Interviewer: What is the target?

Designer: It is UPF0301 protein DB32_003514 from Myxococcota, or possibly one domain of it.

Interviewer: And the site?

Designer: It spans strands bearing target W80, L97 and V105, helices bearing L56 and L112, and nearby loops. Its charged residues include E30, D95, R109 and R110. Structures and binding outcomes here are all predictions, with no affinity measurements behind them.

Interviewer: The target sequence is: MQNDLAPGFVVAMPTLRDPNFSRGVVLLVEHGPNGSLGFVVNRPSPLSFGQVVDALGLDSSNGDSLPIYTGGPVAPQSGWILFDPHDAPSADLDDALVVHDRLAVSASRRLLERIAREGAPRRSMLALGYAGWAEGQLDAEFRQGAWLPGDLDPSIVFDVDPEQRWSRVLTQAGIDPGRIISPAGGDFC

The starting 64-residue minibinder is: MLRFPKDMPPEERRLYVRFLEKKMAEGKDPALRLLLRMKKGKLTEETVENYFFVDPEEFRKYLQ

This is the structural model for those sequences.
């Protein structure tokens, strides 16, 4: 179902050798003939929101409220706020794209400034950088068995511990994670 | 670290808008498509101030 992949999850299979995506869960938000874009949502960054706010010169009363994730290798100095619109004032949606009833995406500096002053929505994260695919690239990687699609479930993005998100997407797709067999070299610990 | 067009000098910001217009005409950038969907309109100097600076390496090449 390559044409209906976004919005949704794509999860890295063991045959995918790219270290940027090893066991990655990607929230795919754009997919079409001119390329695809998503955010890795299971790789927390060691950066705190306070460090990000300080680097931008913003005043912050709430430096630890927004968890930071490594969203992917492309444009690591770009930031993308994922949040549940039900947890945010309606004004935050003026510069956001709602991709699910419980998931919106924004690149807004104003939203980041509001979060620094007033606190993050309860279900939210900041993804630094993104995963990108050129025209046809993601479809080709699917044909090679590198990715498995999953239906979007915002609770996996916000409520499941990051280290359990990969297996949770598989389980929701009816696939036992324990039966995913690594190619040559056996299981990795 | 994160960088915003708001922090550019105004002349550089105007060039950044022209760079984005060129990338829109190319139609190959999914991040730009996502930004346009978020804003529901044209990218102008005023509107781009509020978004994270995208593709700074390609913009640097554009300036040369």
């Amino acid at each position: 179902m390559q044409n209906d992949l976004a919005p949704g999850f794509v999860v890295a299979m063991p045959t995918l050798r790219d270290p940027n995506f090893s066991r990655g869960v990607v929230l795919l938000v754009e997919h079409g003939p001119n390329g695809s874009l998503g955010f890795v949502v299971n790789r927390p960054s060691p950066l705190s929101f306070g460090q990000v706010v300080d680097a931008l010169g913003l005043d912050s009363s709430n430096g630890d409220s927004l968890p930071i994730y490594t969203g992917g290798p492309v444009a690591p100095q770009s930031g993308w706020i994922l949040f549940d619109p039900h947890d945010a004032p309606s004004a935050d949606l003026d510069d956001a794209l709602v991709v699910h009833d419980r998931l919106a995406v924004s690149a807004s500096r104003r939203l980041l400034e509001r979060i620094a002053r007033e606190g993050a929505p309860r279900r939210s994260m900041l993804a630094l950088g993104y995963a990108g695919w050129a025209e046809g690239q993601l479809d080709a990687e699917f044909r090679q068995g590198a990715w498995l699609p999953g239906d979007l479930d915002p609770s996996i993005v916000f409520d499941v511990d990051p280290e359990q998100r990969w297996s949770r997407v598989l389980t929701q797709a009816g696939i036992d994670p324990g039966r995913i067999i690594s190619p040559a070299g056996g299981d990795f610990c | 670290m994160l960088r915003f067009p708001k922090d550019m000098p105004p002349e550089e910001r105007r060039l950044y808008v022209r760079f984005l217009e060129k990338k829109m005409a190319e139609g190959k950038d999914p991040a730009l498509r996502l930004l346009l969907r978020m804003k529901k309109g044209k990218l102008t100097e005023e509107t781009v101030e509020n978004y994270f600076f995208v593709d700074p390496e390609e913009f640097r090449k554009y300036l040369q």

Each round mutates the best design so far, the template. What comes of Y51M and F52V?

Designer: Predicted binding is improved, and this becomes the template. Binder position 51 only grazes the target either way. At loop position 52, valine keeps the backbone hydrogen bond to target A107, gives up phenylalanine's packing against target L112 and L126, and picks up target W80. A smaller side chain may settle more easily there, though neither mutation is tested alone.

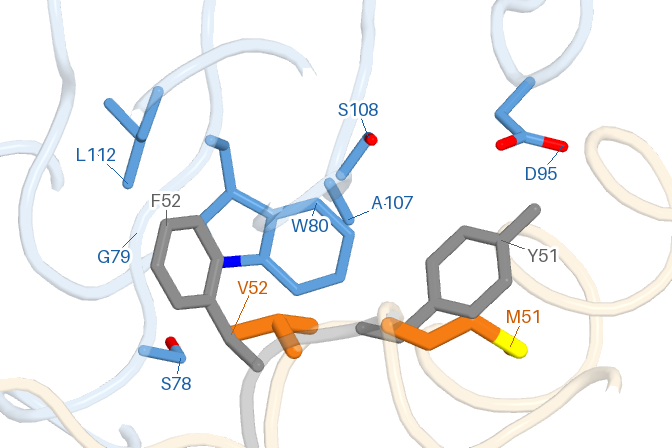
F52V and Y51M near target S78, W80, A107 and L112, with old side chains gray, new ones orange and target residues blue. Each close-up shows one of several predicted models, with close polar atoms joined by dashes; the text goes by what most predictions agree on, which may be fewer bonds.

Interviewer: How about R3L with L34R?

Designer: The design is far less likely to bind, by the model, and has no reliable pose. In the template, binder L34 projects from the second helix against target V29, E30, F39 and W80. Arginine plausibly suits that mostly hydrophobic patch poorly. Binder R3 bonds to target Q77 through its backbone, which leucine could also do.

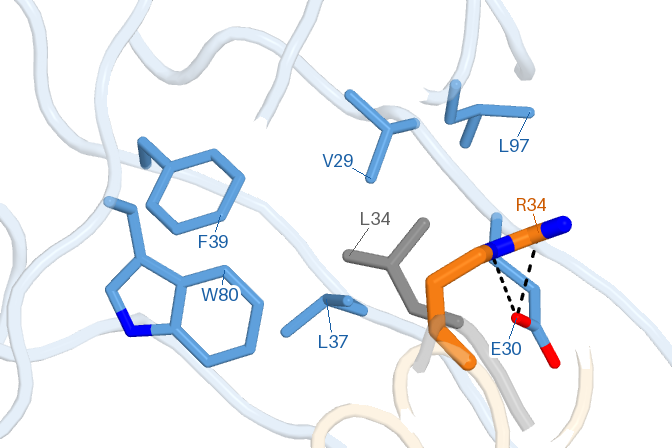
L34R near target V29, E30, F39 and W80.

Interviewer: Next come P30F, L34A, R37Y and N50L.

Designer: Predicted binding is greatly reduced, with no dependable placement. In the template, binder P30 rests on target G35, S36 and L37, binder R37 forms a salt bridge with target E30, and binder N50, in the third helix, lies against target R110. Crowding at 30, a gap at 34, lost charge at 37 or lost polarity at 50 could each contribute.

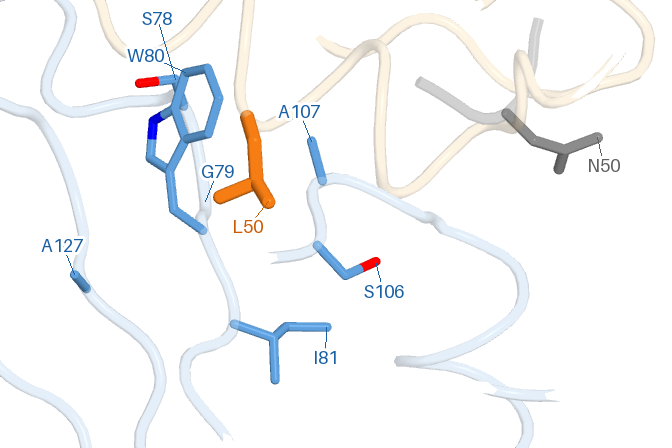
N50L, with the variant laid onto the earlier pose, near target S78, W80, S106 and A107.

Interviewer: What about R3K, D7T, K28A and M38E?

Designer: These make binding much less likely, by the model, and the pose is uncertain. Binder M38, in the second helix, normally nestles among target W80, A96, V105 and S106, where burying glutamate would probably be costly. Threonine also cannot reproduce binder D7's salt bridge to target R109. The lysine at 3 is conservative, and binder K28 has little contact to lose.

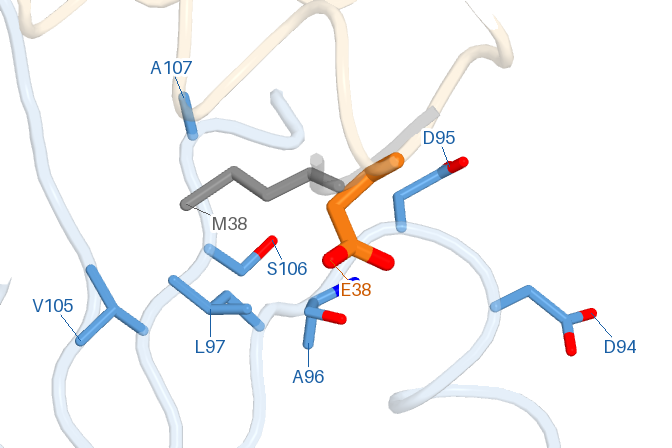
M38E near target D95, A96, V105 and S106.

Interviewer: And R3V, F4W, R37H and N50E?

Designer: Predicted binding is sharply reduced, leaving no trustworthy pose to inspect. Binder F4 lies against target L56, R109 and L112 in the template, and tryptophan may be too bulky there. Histidine is a poor substitute in the salt bridge with target E30. Glutamate at 50 might seem suited to target R110, but this combination cannot tell us.

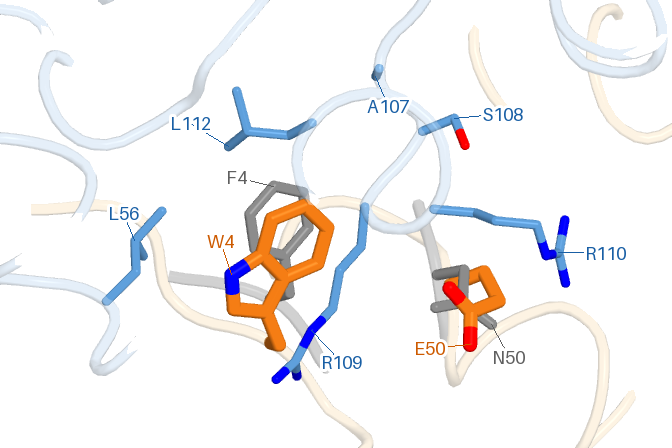
N50E and F4W near target L56, R109, R110 and L112.

Interviewer: What happens with L2K, F4W, D7E and L35Y?

Designer: The model rates this less likely to bind. Binder L2 packs against target L56, S78 and L128, whereas lysine finds no stable contact. Tryptophan at 4 merely brushes target R109, and glutamate at 7 loses the salt bridge to it. Position 35 trades target W80 for A107. The N-terminal loop seems to lose its grip.

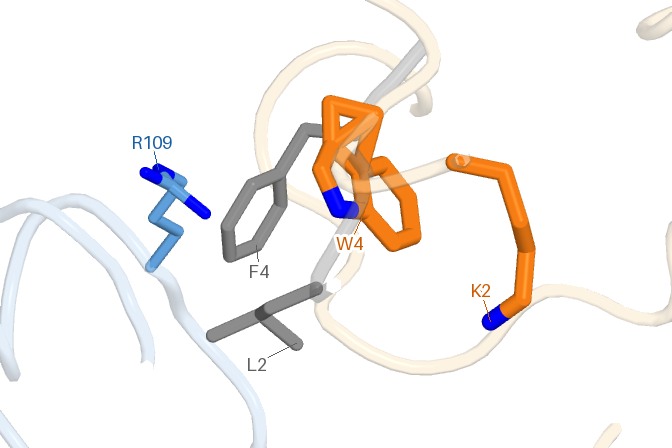
L2K and F4W near target R109, with the old binder laid onto the new pose.

Interviewer: Take F4I with P56Q.

Designer: Predicted binding is reduced. Isoleucine keeps contact with target R109 but not L56 or L112, and glutamine loses the packing of binder P56, in the fourth helix, against target Q77. Binder R3's backbone bond to target Q77 and binder D7's salt bridge also go, so the effect may spread along the loop.

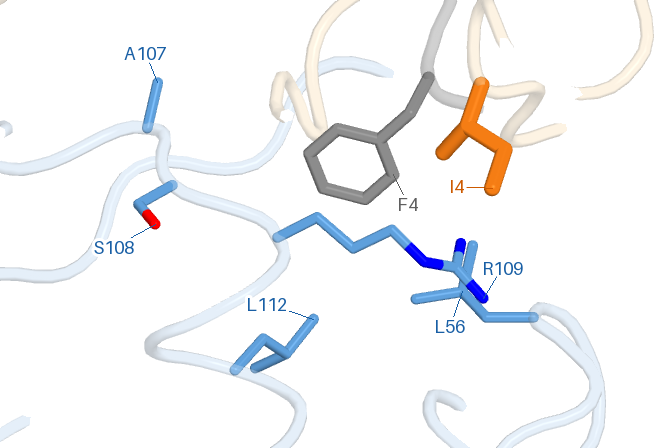
F4I near target L56, R109 and L112.

Interviewer: What do M38F and P56S do?

Designer: They leave predicted binding greatly reduced. Phenylalanine keeps target A96, V105 and S106 and adds D95 and L97, but loses W80. Serine hardly reaches target Q77, and binder R3 and D7 again lose their bonds. A rigid ring may fit less well than flexible methionine, although the lost proline could matter too.

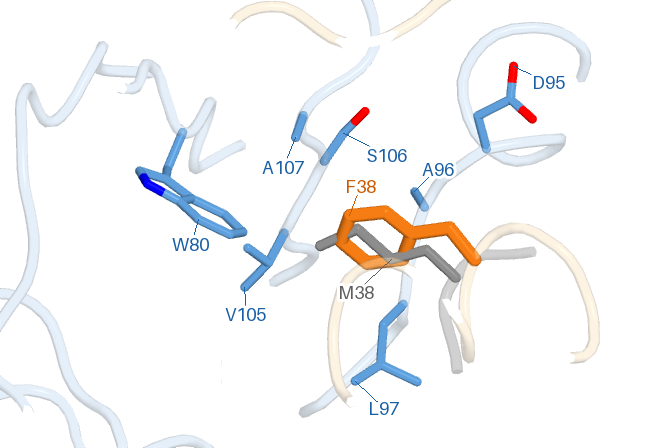
M38F near target W80, A96, L97 and V105.

Interviewer: How do K6L and R37H fare?

Designer: By the model, binding becomes far less likely. Leucine removes a positive charge beside target R109, but also most of the packing there. Histidine still touches target L97 yet loses the salt bridge to E30, and binder N50 loses its backbone bond to target R109. New contacts from binder E49 and M51 apparently do not compensate.

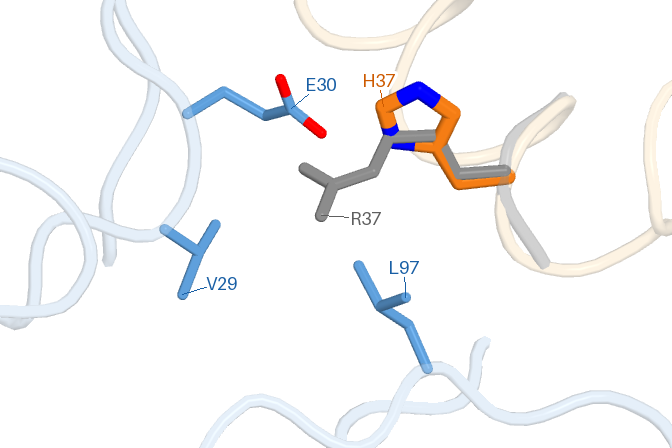
R37H near target V29, E30 and L97.

Interviewer: Suppose the mutations are R33I and R37Q.

Designer: Predicted binding is reduced. Both arginines, on the binder's second helix, form salt bridges with target E30. Isoleucine instead rests against target N34, while glutamine only skims target E30 and L97. I infer that this acidic spot favors a positive partner.

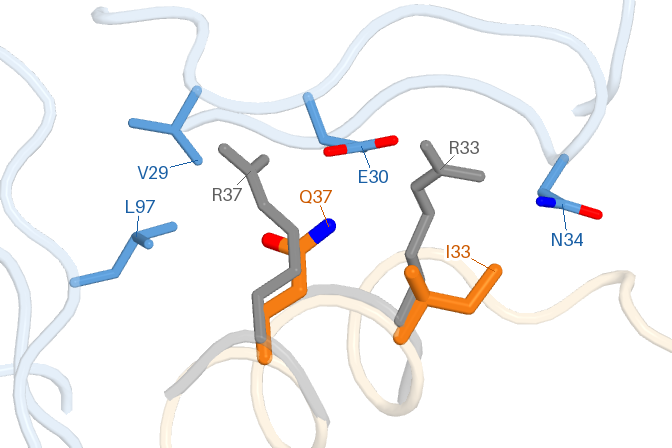
R33I and R37Q near target E30, N34 and L97.

Interviewer: Then R3E with K6Y?

Designer: This pair is more likely to bind, by the model, and becomes the template. Glutamate keeps the backbone bond to target Q77 and adds packing against it. Tyrosine lies against target R109 without lysine's like charge. Either could help, and the gain comes even though binder D7 loses its salt bridge.

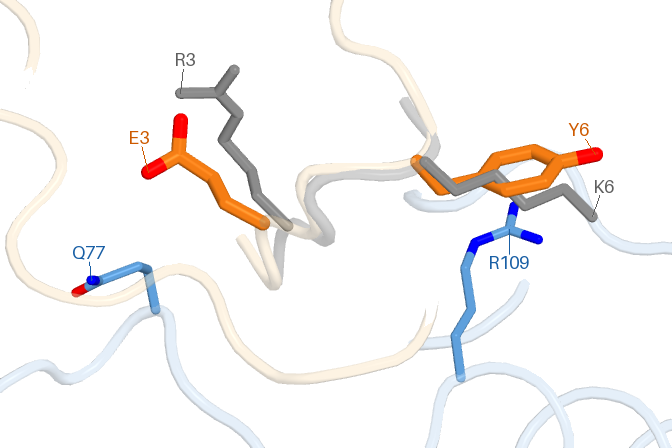
R3E and K6Y near target Q77 and R109.

Interviewer: What follows from F4S, Y6K, K39M and F53Y?

Designer: Predicted binding is improved, and all four are carried forward. Binder F53 scarcely meets target Q77, whereas tyrosine packs against target S78 and W80. Binder D7 regains its salt bridge, and binder K40 bonds to the backbone of target A96. However, serine sheds most of the packing at 4, methionine loses the salt bridge to target D95, and lysine again faces target R109. The new aromatic packing may outweigh those changes, but it is not isolated.

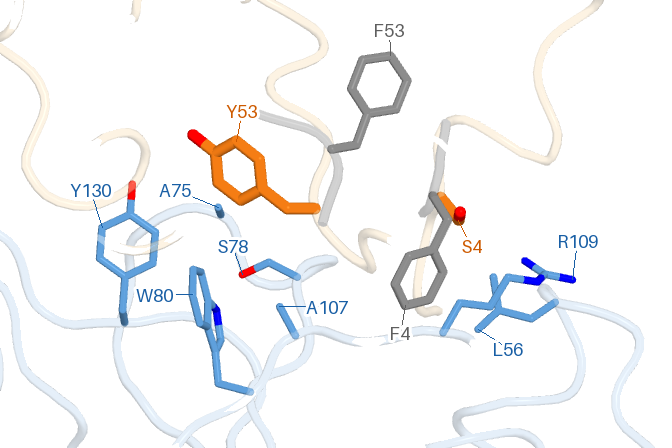
F4S and F53Y near target L56, S78, W80 and R109.

Interviewer: How does that template take M1E and M38L?

Designer: Its predicted binding is greatly reduced. Binder M1 packs against target L47 and V52, a hydrophobic contact that glutamate abandons. Leucine at 38 keeps target S106 but exchanges W80 and V105 for A96 and L97. Like phenylalanine, it misses target W80, suggesting that shape matters as well as hydrophobicity.

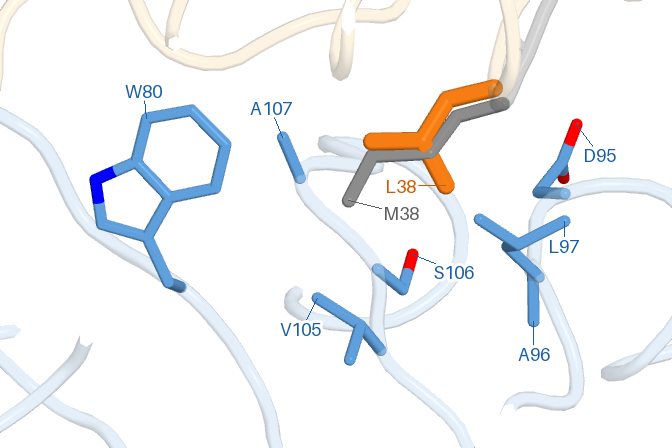
M38L near target W80, A96, L97 and V105.

Interviewer: And V52M with Y53E?

Designer: The model makes this much less likely to bind. In the template, binder V52 makes backbone hydrogen bonds with target G79 and A107 and packs against target R109 and L112. Methionine loses these and shifts to target S78 and W80, where binder Y53 used to sit. Glutamate at 53 holds no lasting contact, and binder E3 lets go of target Q77. The loop appears to slip out of register.

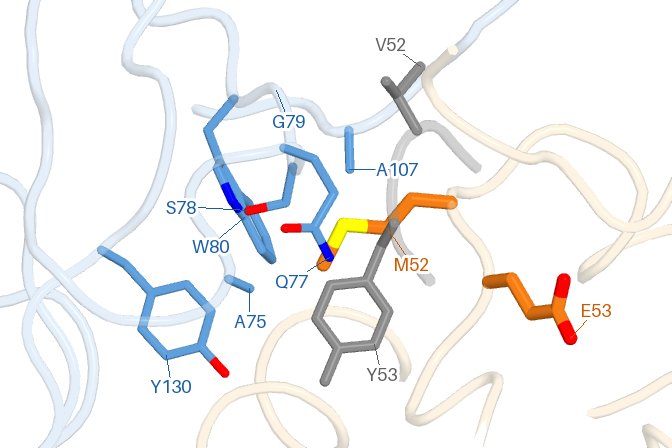
V52M and Y53E near target S78, G79, W80 and A107.

Interviewer: What about M1A, D7E, R33H and N50S?

Designer: Predicted binding is reduced by a wide margin. Binder N50 now hydrogen-bonds to target D95 and S108 and to the backbone of R109 and R110, but serine retains only the backbone-to-backbone bond with R109, perhaps because it is too short. Alanine loses target L47 and V52, and glutamate loses the salt bridge. Histidine at 33 gains a hydrogen bond to target E30, apparently not enough.

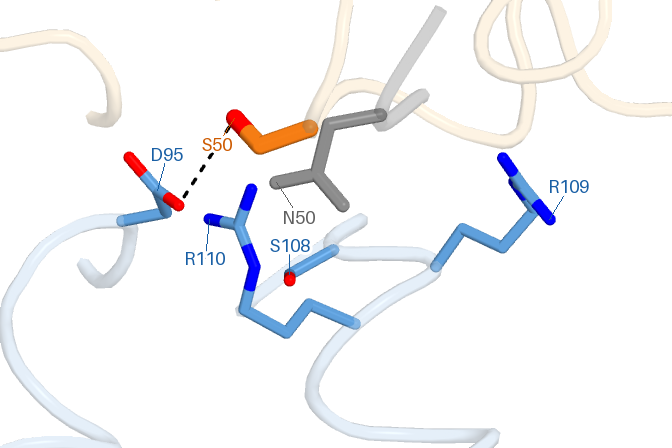
N50S near target D95, S108, R109 and R110.

Interviewer: Which design comes out best overall?

Designer: The template from round twelve, carrying R3E, F4S, K39M, Y51M, F52V and F53Y. Its predicted binding is greatly improved over the start, and its interface is confidently modelled.

Its sequence is: MLESPKDMPPEERRLYVRFLEKKMAEGKDPALRLLLRMMKGKLTEETVENMVYVDPEEFRKYLQ

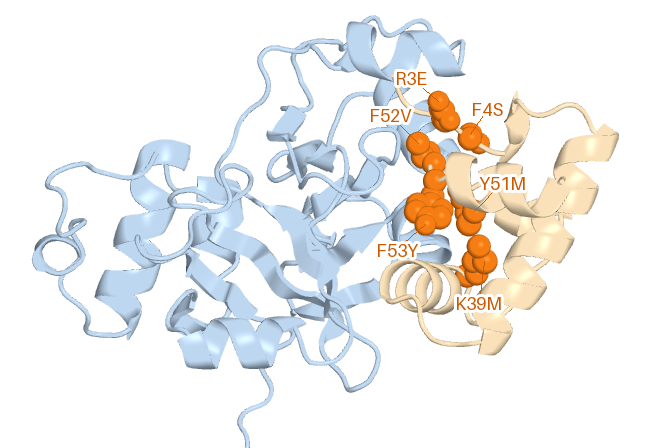
The final complex, with the target pale blue, the binder pale orange and side chains that differ from the start as orange spheres.

Interviewer: So what does this target want from a binder?

Designer: The predictions favor hydrophobic packing around target W80, supplied by binder L34, L35, M38 and Y53, with methionine apparently the best fit tried at 38. They favor a long positive side chain at binder 37 facing target E30, asparagine at 50 for hydrogen bonding, and compact valine at 52, with its backbone paired to target G79 and A107. At the N-terminus, binder M1 and L2 cover target L47, V52 and L56, while the backbone at 3 holds target Q77. Binder position 4 need not be large, and the salt bridges from 7 and 39 can each be lost in a favored design.

The modelled results argue against charges at binder 1, 2, 34, 38 or 53, against neutralizing 37, and against shortening 50. Because mutations always come in groups, each of these preferences remains an inference.